# Interface Chemistry of a Nanobody Designed Against a GYD Family Protein

The starting design is a 126-residue nanobody that sets all three complementarity-determining regions (CDRs) against a bacterial GYD family protein, covering a helix and the neighbouring strands.

Target sequence: MPTFVLMTRLRPESLHDAHGRRAMGKGWLKKVQGLCPDVKWIAHYAILGPYDFMDIYDAPDVETAHRVSLISRSEGAVTAESWQALPYDRFLRLLEEVQP

Starting nanobody: DVQLVESGGGLVQAGGSLRVSCAASGRTAYLLVVGWFRQAPGKEREFVAAIELMFGETYYADSVKGRFTISRDSAKNTVYLQMNSLKPEDTAVYYCAASERFDEDTLYKPEGYEYWGQGTQVTVSS

Numbering is sequential along each chain and follows no antibody scheme. All structures and binding effects described here are computed predictions, not measurements.

In CDR1, Y30 lies against target K40, I42 and D58, while L32 rests on target W41. CDR2 places M54 and F55 on a largely hydrophobic patch around target W28, L29 and H44, and pairs E57 with target K26. In CDR3, R101 and F102 hydrogen-bond to target Q33, while E100 and E104 form salt bridges with target K40 and K26, respectively. Each trial mutates the incumbent, the best design so far.

## Trial 1: Y30E

Y30E, in CDR1, is predicted to impair binding severely. The tyrosine packs against target K40, I42 and D58 and hydrogen-bonds to D58, whereas glutamate only grazes target W41. Losing the ring and bringing a negative charge near an aspartate probably both hurt. A new backbone hydrogen bond between binder F55 and target R22 does not compensate.

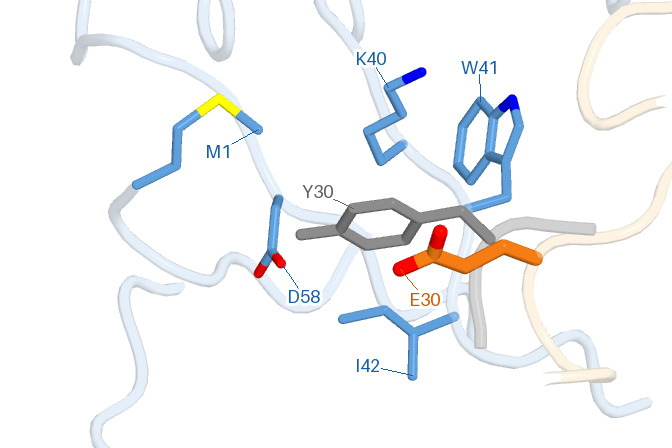
Y30E, with the old side chain in gray, the new in orange, and target K40, W41, I42 and D58 in blue. Here and below, any dashes link polar atoms that lie close in one sampled model; the description keeps to bonds found in a majority of the models.

## Trial 2: F102T

F102T, in CDR3, performs on a par with the incumbent in silico and is not kept. Threonine gives up the packing against target L29 but preserves the backbone hydrogen bond to target Q33, suggesting that the aromatic ring is dispensable here.

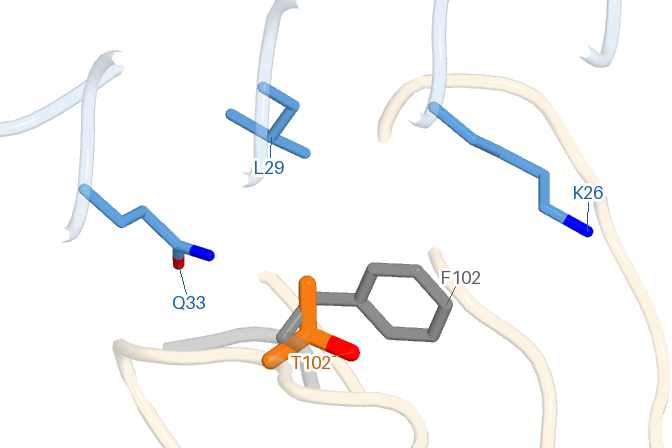
F102T beside target K26, L29 and Q33.

## Trial 3: F55D/D105W

F55D/D105W underperforms badly in silico. Binder F55 normally covers target G25, W28, L29 and H44, while D105 in CDR3 has no stable partner. The variant cannot be placed reliably on the target. A carboxylate would plausibly suit the nonpolar patch poorly, but the bulky tryptophan may also contribute.

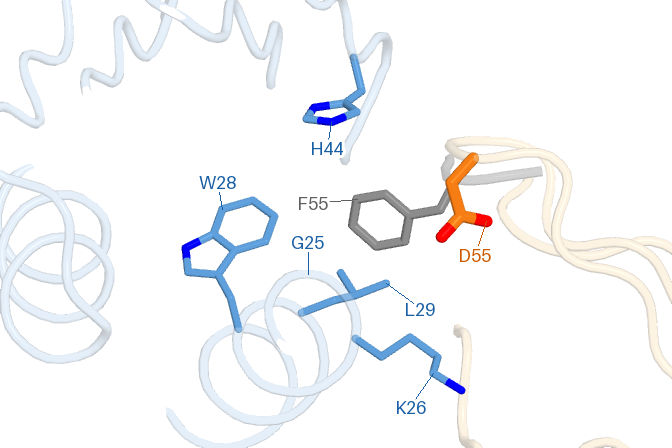
F55D overlaid on the incumbent's pose, with target G25, W28, L29 and H44.

## Trial 4: A29K/Y30F

The CDR1 pair A29K/Y30F is predicted to impair binding. Lysine packs against target I42, which alanine only brushed. Phenylalanine retains the tyrosine's packing but lacks the hydroxyl that bonds to target D58. That missing bond is a likely cause, although the lysine's effect is not isolated.

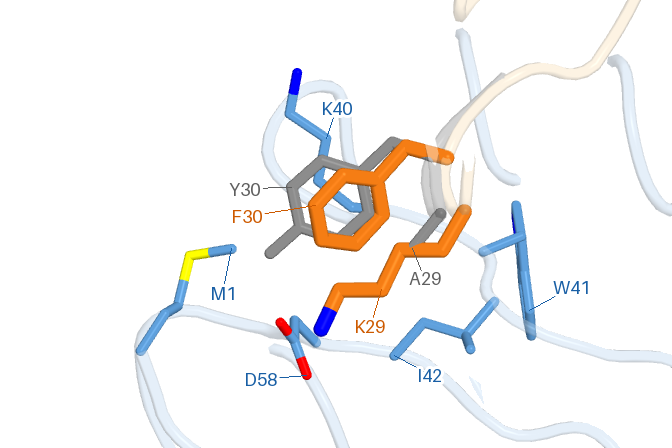
A29K/Y30F near target K40, I42 and D58.

## Trial 5: E52R

With E52R in CDR2, predicted binding falls sharply. The glutamate makes only marginal contact with target L29, and the variant has no dependable pose, so contacts explain little. A long, positive side chain may be poorly tolerated near target K26.

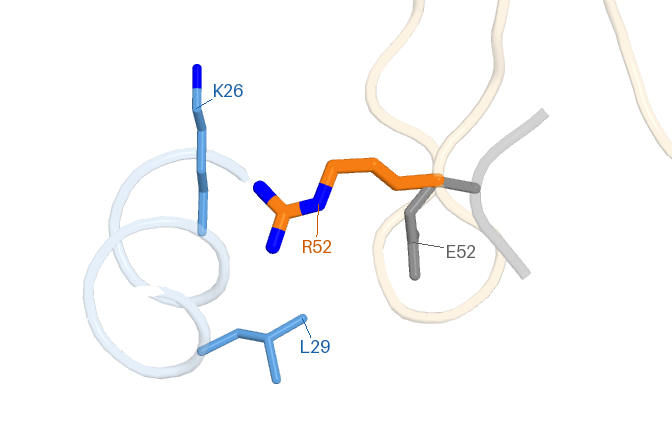
E52R with target K26 and L29.

## Trial 6: Y30D

Y30D greatly underperforms the incumbent in silico. Where tyrosine lay across target K40, I42 and D58, aspartate leaves the nanobody's placement uncertain. Like glutamate, it seems unable to replace a broad ring carrying a hydrogen-bond donor.

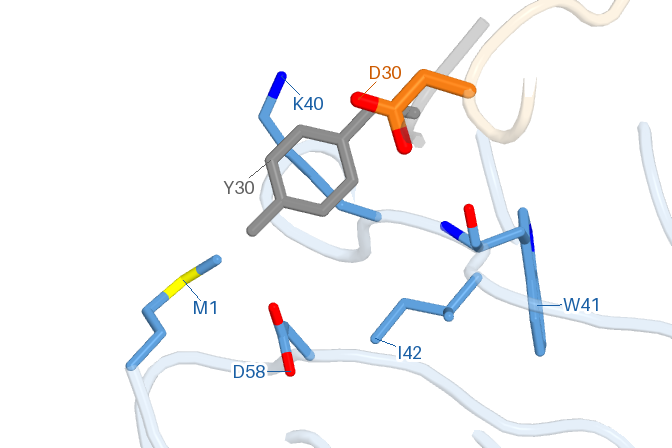
Y30D beside target K40, I42 and D58.

## Trial 7: R101L/F102M

R101L/F102M is predicted to impair binding. Leucine loses the arginine's hydrogen bond to the backbone of target Q33, while methionine preserves both the packing on target L29 and the backbone bond to Q33. The visible loss is at binder position 101, but either mutation could be responsible.

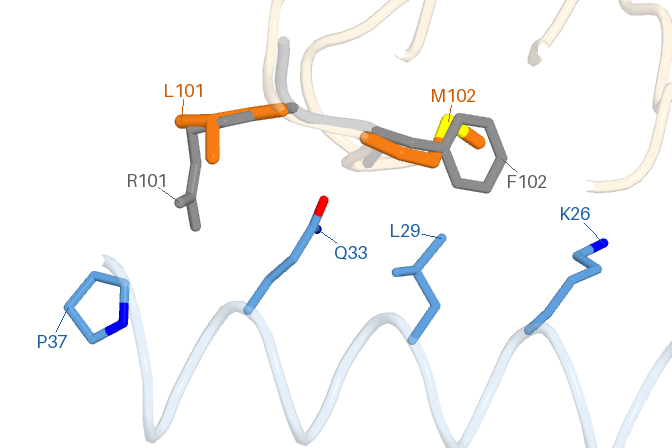
R101L/F102M with target L29, Q33 and P37.

## Trial 8: Y30Q/R101H

In silico, Y30Q/R101H underperforms by a wide margin. It replaces the side chains that hydrogen-bond to target D58 and Q33, and no trustworthy pose emerges. The result fits a need for tyrosine at binder position 30, though the histidine's share is unknown.

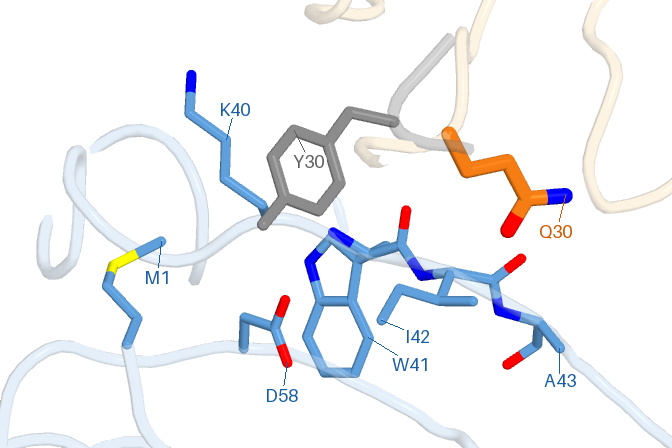
Y30Q overlaid on the incumbent's pose, with target K40, I42 and D58.

## Trial 9: M54F

M54F, in CDR2, is predicted to improve binding, and the variant becomes the incumbent. Methionine contacts target W28, L29, W41 and H44. Phenylalanine releases L29, keeps the others and reaches target A43 and D55 on the strands. A rigid ring probably fills this aromatic-lined site better than a flexible chain does. Elsewhere, binder D105 gains a salt bridge to target K30.

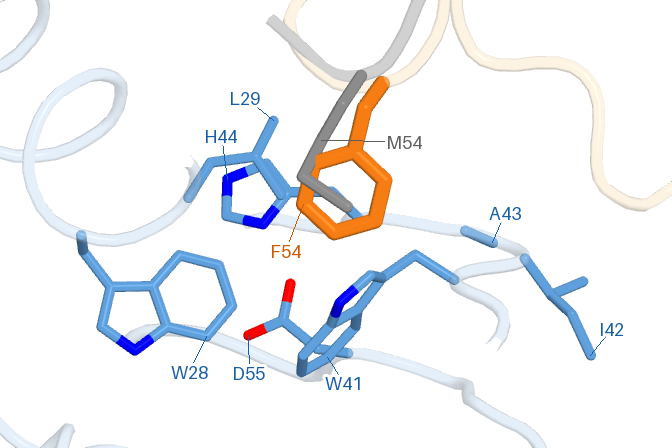
M54F among target W28, L29, W41, A43, H44 and D55.

## Trial 10: A29R/K109L

A29R/K109L leaves predicted binding essentially unchanged and is not adopted. Arginine packs against target I42 and forms a salt bridge with target D58, while CDR3 position 109 makes no lasting contact in either form. Added contacts evidently need not bring a net gain.

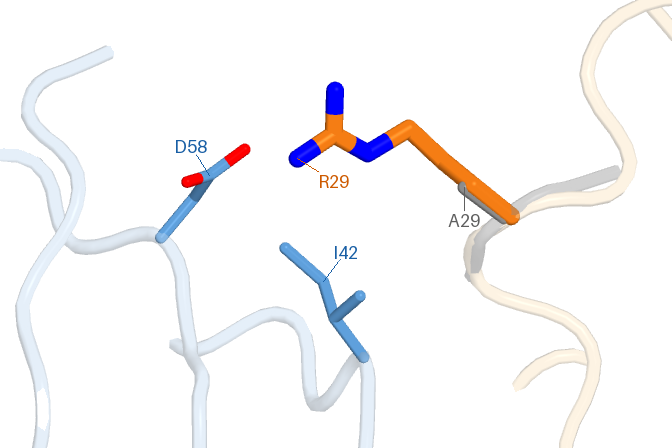
A29R beside target I42 and D58.

## Trial 11: F54S

F54S heavily underperforms in silico. Of the target residues surrounding the phenylalanine, serine merely skims H44, and the adjacent binder F55 loses its packing on target W28 and L29. A small polar residue appears to leave the site unfilled and unsettle its neighbour.

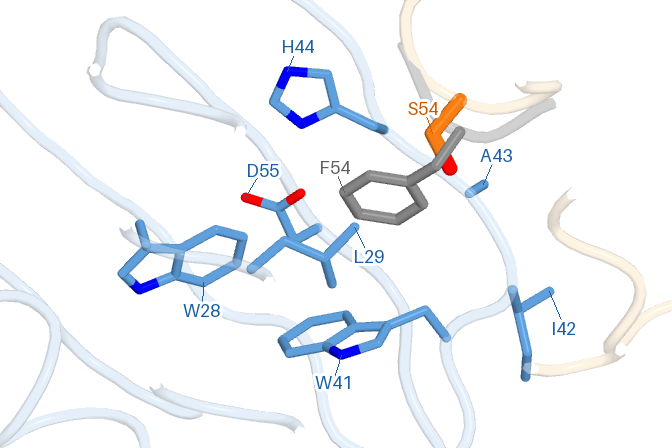
F54S among target W28, W41, A43, H44 and D55.

## Trial 12: E52D/G112A

E52D/G112A outperforms the incumbent in silico, and both mutations are carried forward with M54F. The shorter aspartate loses a glancing contact with target L29, and CDR3 position 112 has no steady partner before or after.

Other contacts shift. Binder F54 gains packing on target L29, binder F102 on target K26, and binder D103 on target K30. Meanwhile, F54 leaves target D55 and binder F55 leaves target W28. The effect may be indirect, through loop shape, and neither mutation can be credited alone.

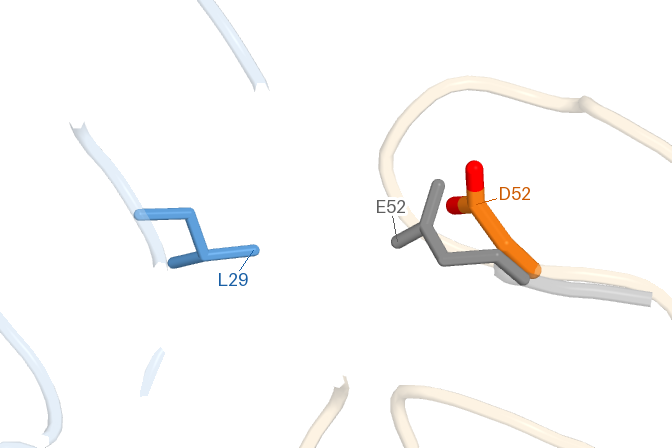
E52D near target L29.

## Trial 13: A29E/E57D

A29E/E57D roughly matches the incumbent in silico and is set aside. Like alanine, glutamate only brushes target W41 and I42. Binder E57 by now forms salt bridges with target R22 and K26, and aspartate preserves both, while binder Y59 gains a hydrogen bond to K26. Either acid seems to suit this basic patch.

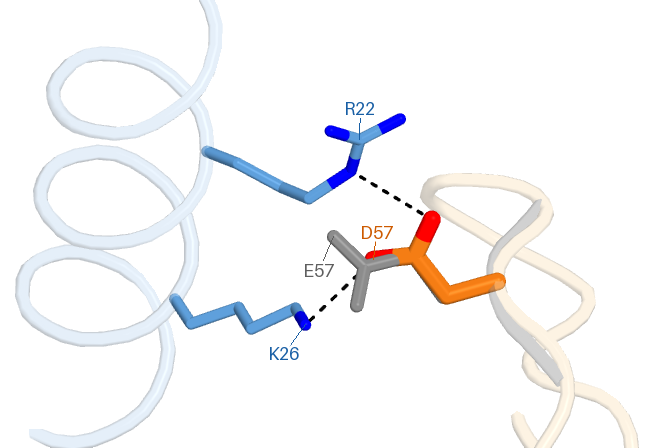
E57D with target R22 and K26.

## Trial 14: L32S

L32S, in CDR1, is predicted to impair binding greatly. Leucine rests on target W41, whereas serine holds no stable contact. Packing also disappears between binder F54, E57 and D103 and target A43, R22 and K30, respectively. The leucine's hydrophobic contact may therefore help seat the other loops.

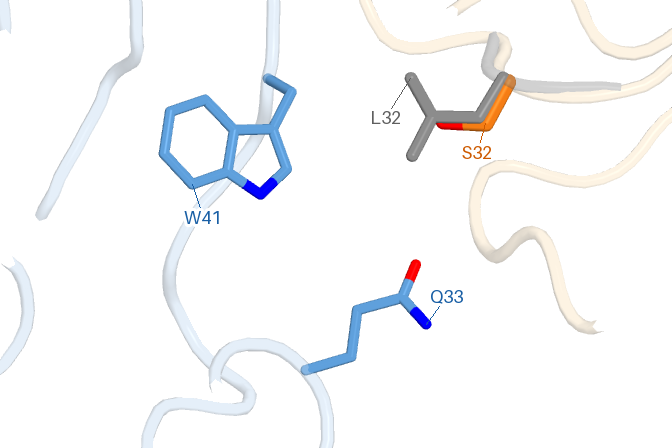
L32S beside target Q33 and W41.

## Trial 15: R101T/F102M

R101T/F102M has little effect on predicted binding, so the incumbent stands. Threonine loses the arginine's hydrogen bond and close packing with target Q33. Methionine keeps the contacts with target L29 and Q33 but not K26, and binder F55 regains target W28. The arginine's bond thus looks nonessential, and the result of trial 7 may reflect leucine itself or the earlier background.

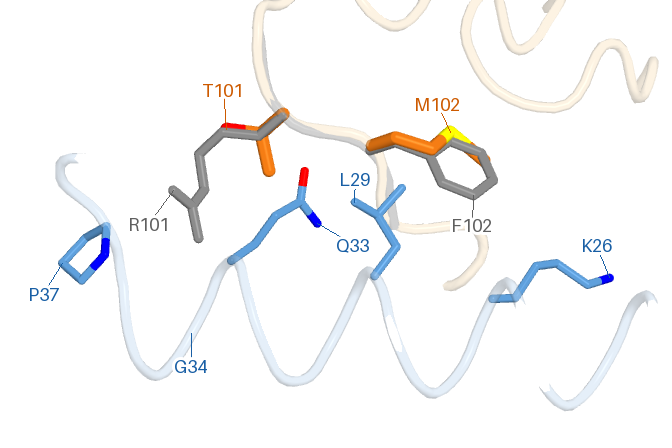
R101T/F102M with target K26, L29 and Q33.

## Trial 16: A29L/F54S

For A29L/F54S, the prediction is severely impaired binding. The new leucine packs against target I42, but serine forfeits the ring's contacts with target W28, L29, W41, A43 and H44. Because F54S alone behaves similarly in trial 11, it probably dominates here.

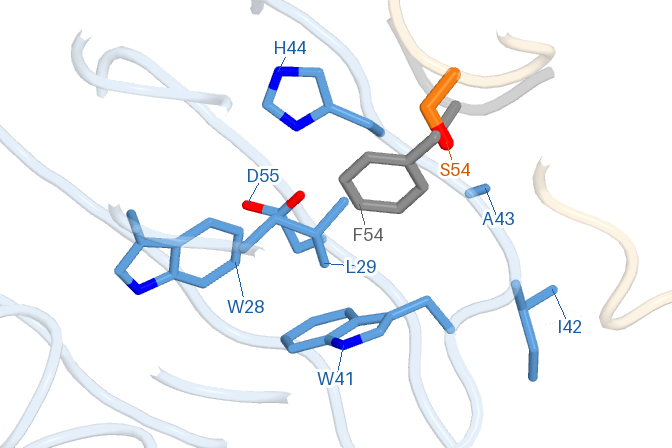
F54S with target W28, L29, W41, A43 and H44.

## Trial 17: A29R/F54M

A29R/F54M underperforms in silico. This time arginine only grazes target W41, I42 and D58. Methionine keeps most of the ring's partners but misses target A43. Binder E57 also loses its packing and salt bridge with target R22, and binder D103 its packing on target K30. Although two residues change, the result agrees with the preference for phenylalanine in trial 9.

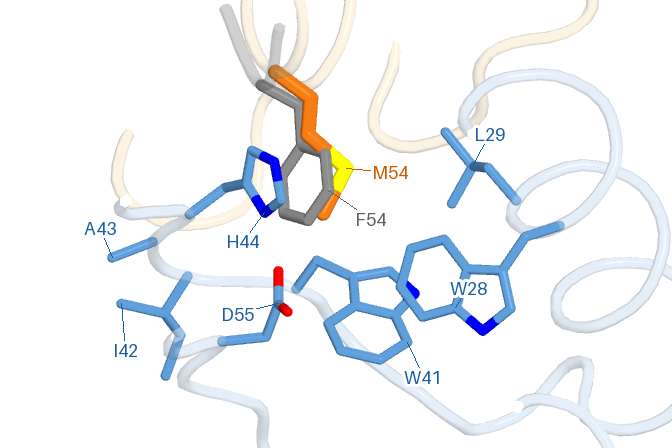
F54M among target W28, L29, W41, A43 and H44.

## Trial 18: F54M/E57G

F54M/E57G is predicted to impair binding. Methionine lacks the ring's packing on target W41 and A43, and glycine removes the salt bridges to target R22 and K26. Binder F55 gains a backbone hydrogen bond to R22 and binder Y59 bonds to K26, without making up the difference. Lost packing and lost charge pairing may both contribute.

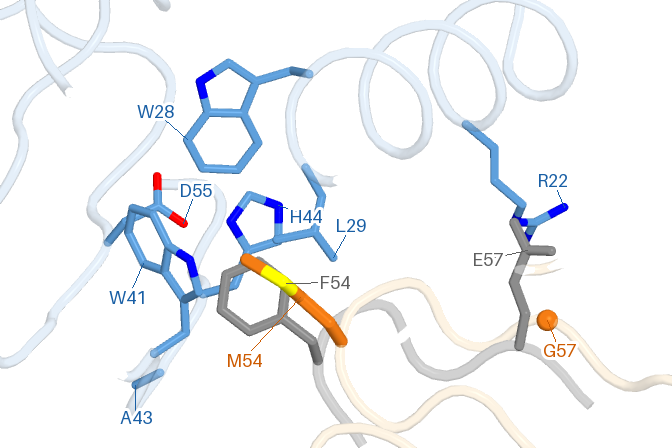
F54M/E57G with target R22, W28, W41, A43 and H44.

## What the Target Favors

The best design overall carries E52D/M54F/G112A. It outperforms the starting nanobody in silico, and its interface is predicted with confidence.

Final nanobody: DVQLVESGGGLVQAGGSLRVSCAASGRTAYLLVVGWFRQAPGKEREFVAAIDLFFGETYYADSVKGRFTISRDSAKNTVYLQMNSLKPEDTAVYYCAASERFDEDTLYKPEAYEYWGQGTQVTVSS

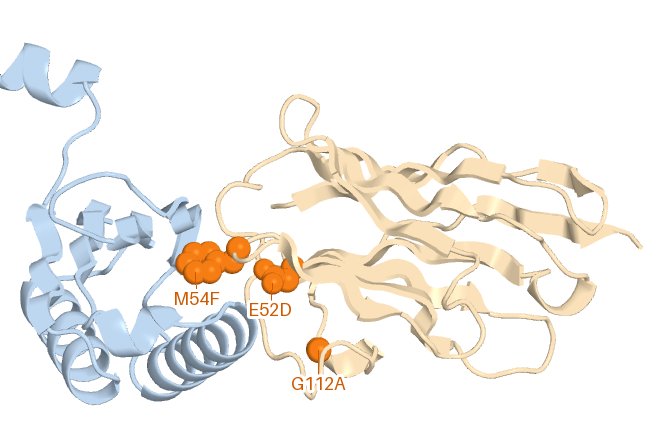
The final complex, with the target in pale blue, the binder in pale orange and the side chains changed by E52D/M54F/G112A as orange spheres.

The predictions favor an interface built on binder positions 30, 32 and 54. Position 30 calls for tyrosine, with its ring on target K40 and I42 and its hydroxyl available to D58. Position 32 suits a hydrophobic leucine against target W41. Position 54 prefers phenylalanine to methionine, and strongly to serine, among target W28, W41 and H44. Binder F55 probably extends this nonpolar core, although it is never mutated alone.

Around the core, acidic binder residues at 57, 100 and 103 to 105 complement target R22, K26, K30 and K40 in the model. Binder positions 29, 101 and 102 accept some substitutions without evident gain, and D52 and A112 are favored as a pair. The predictions argue against acids at position 30, serine at 32 or 54, and arginine at 52.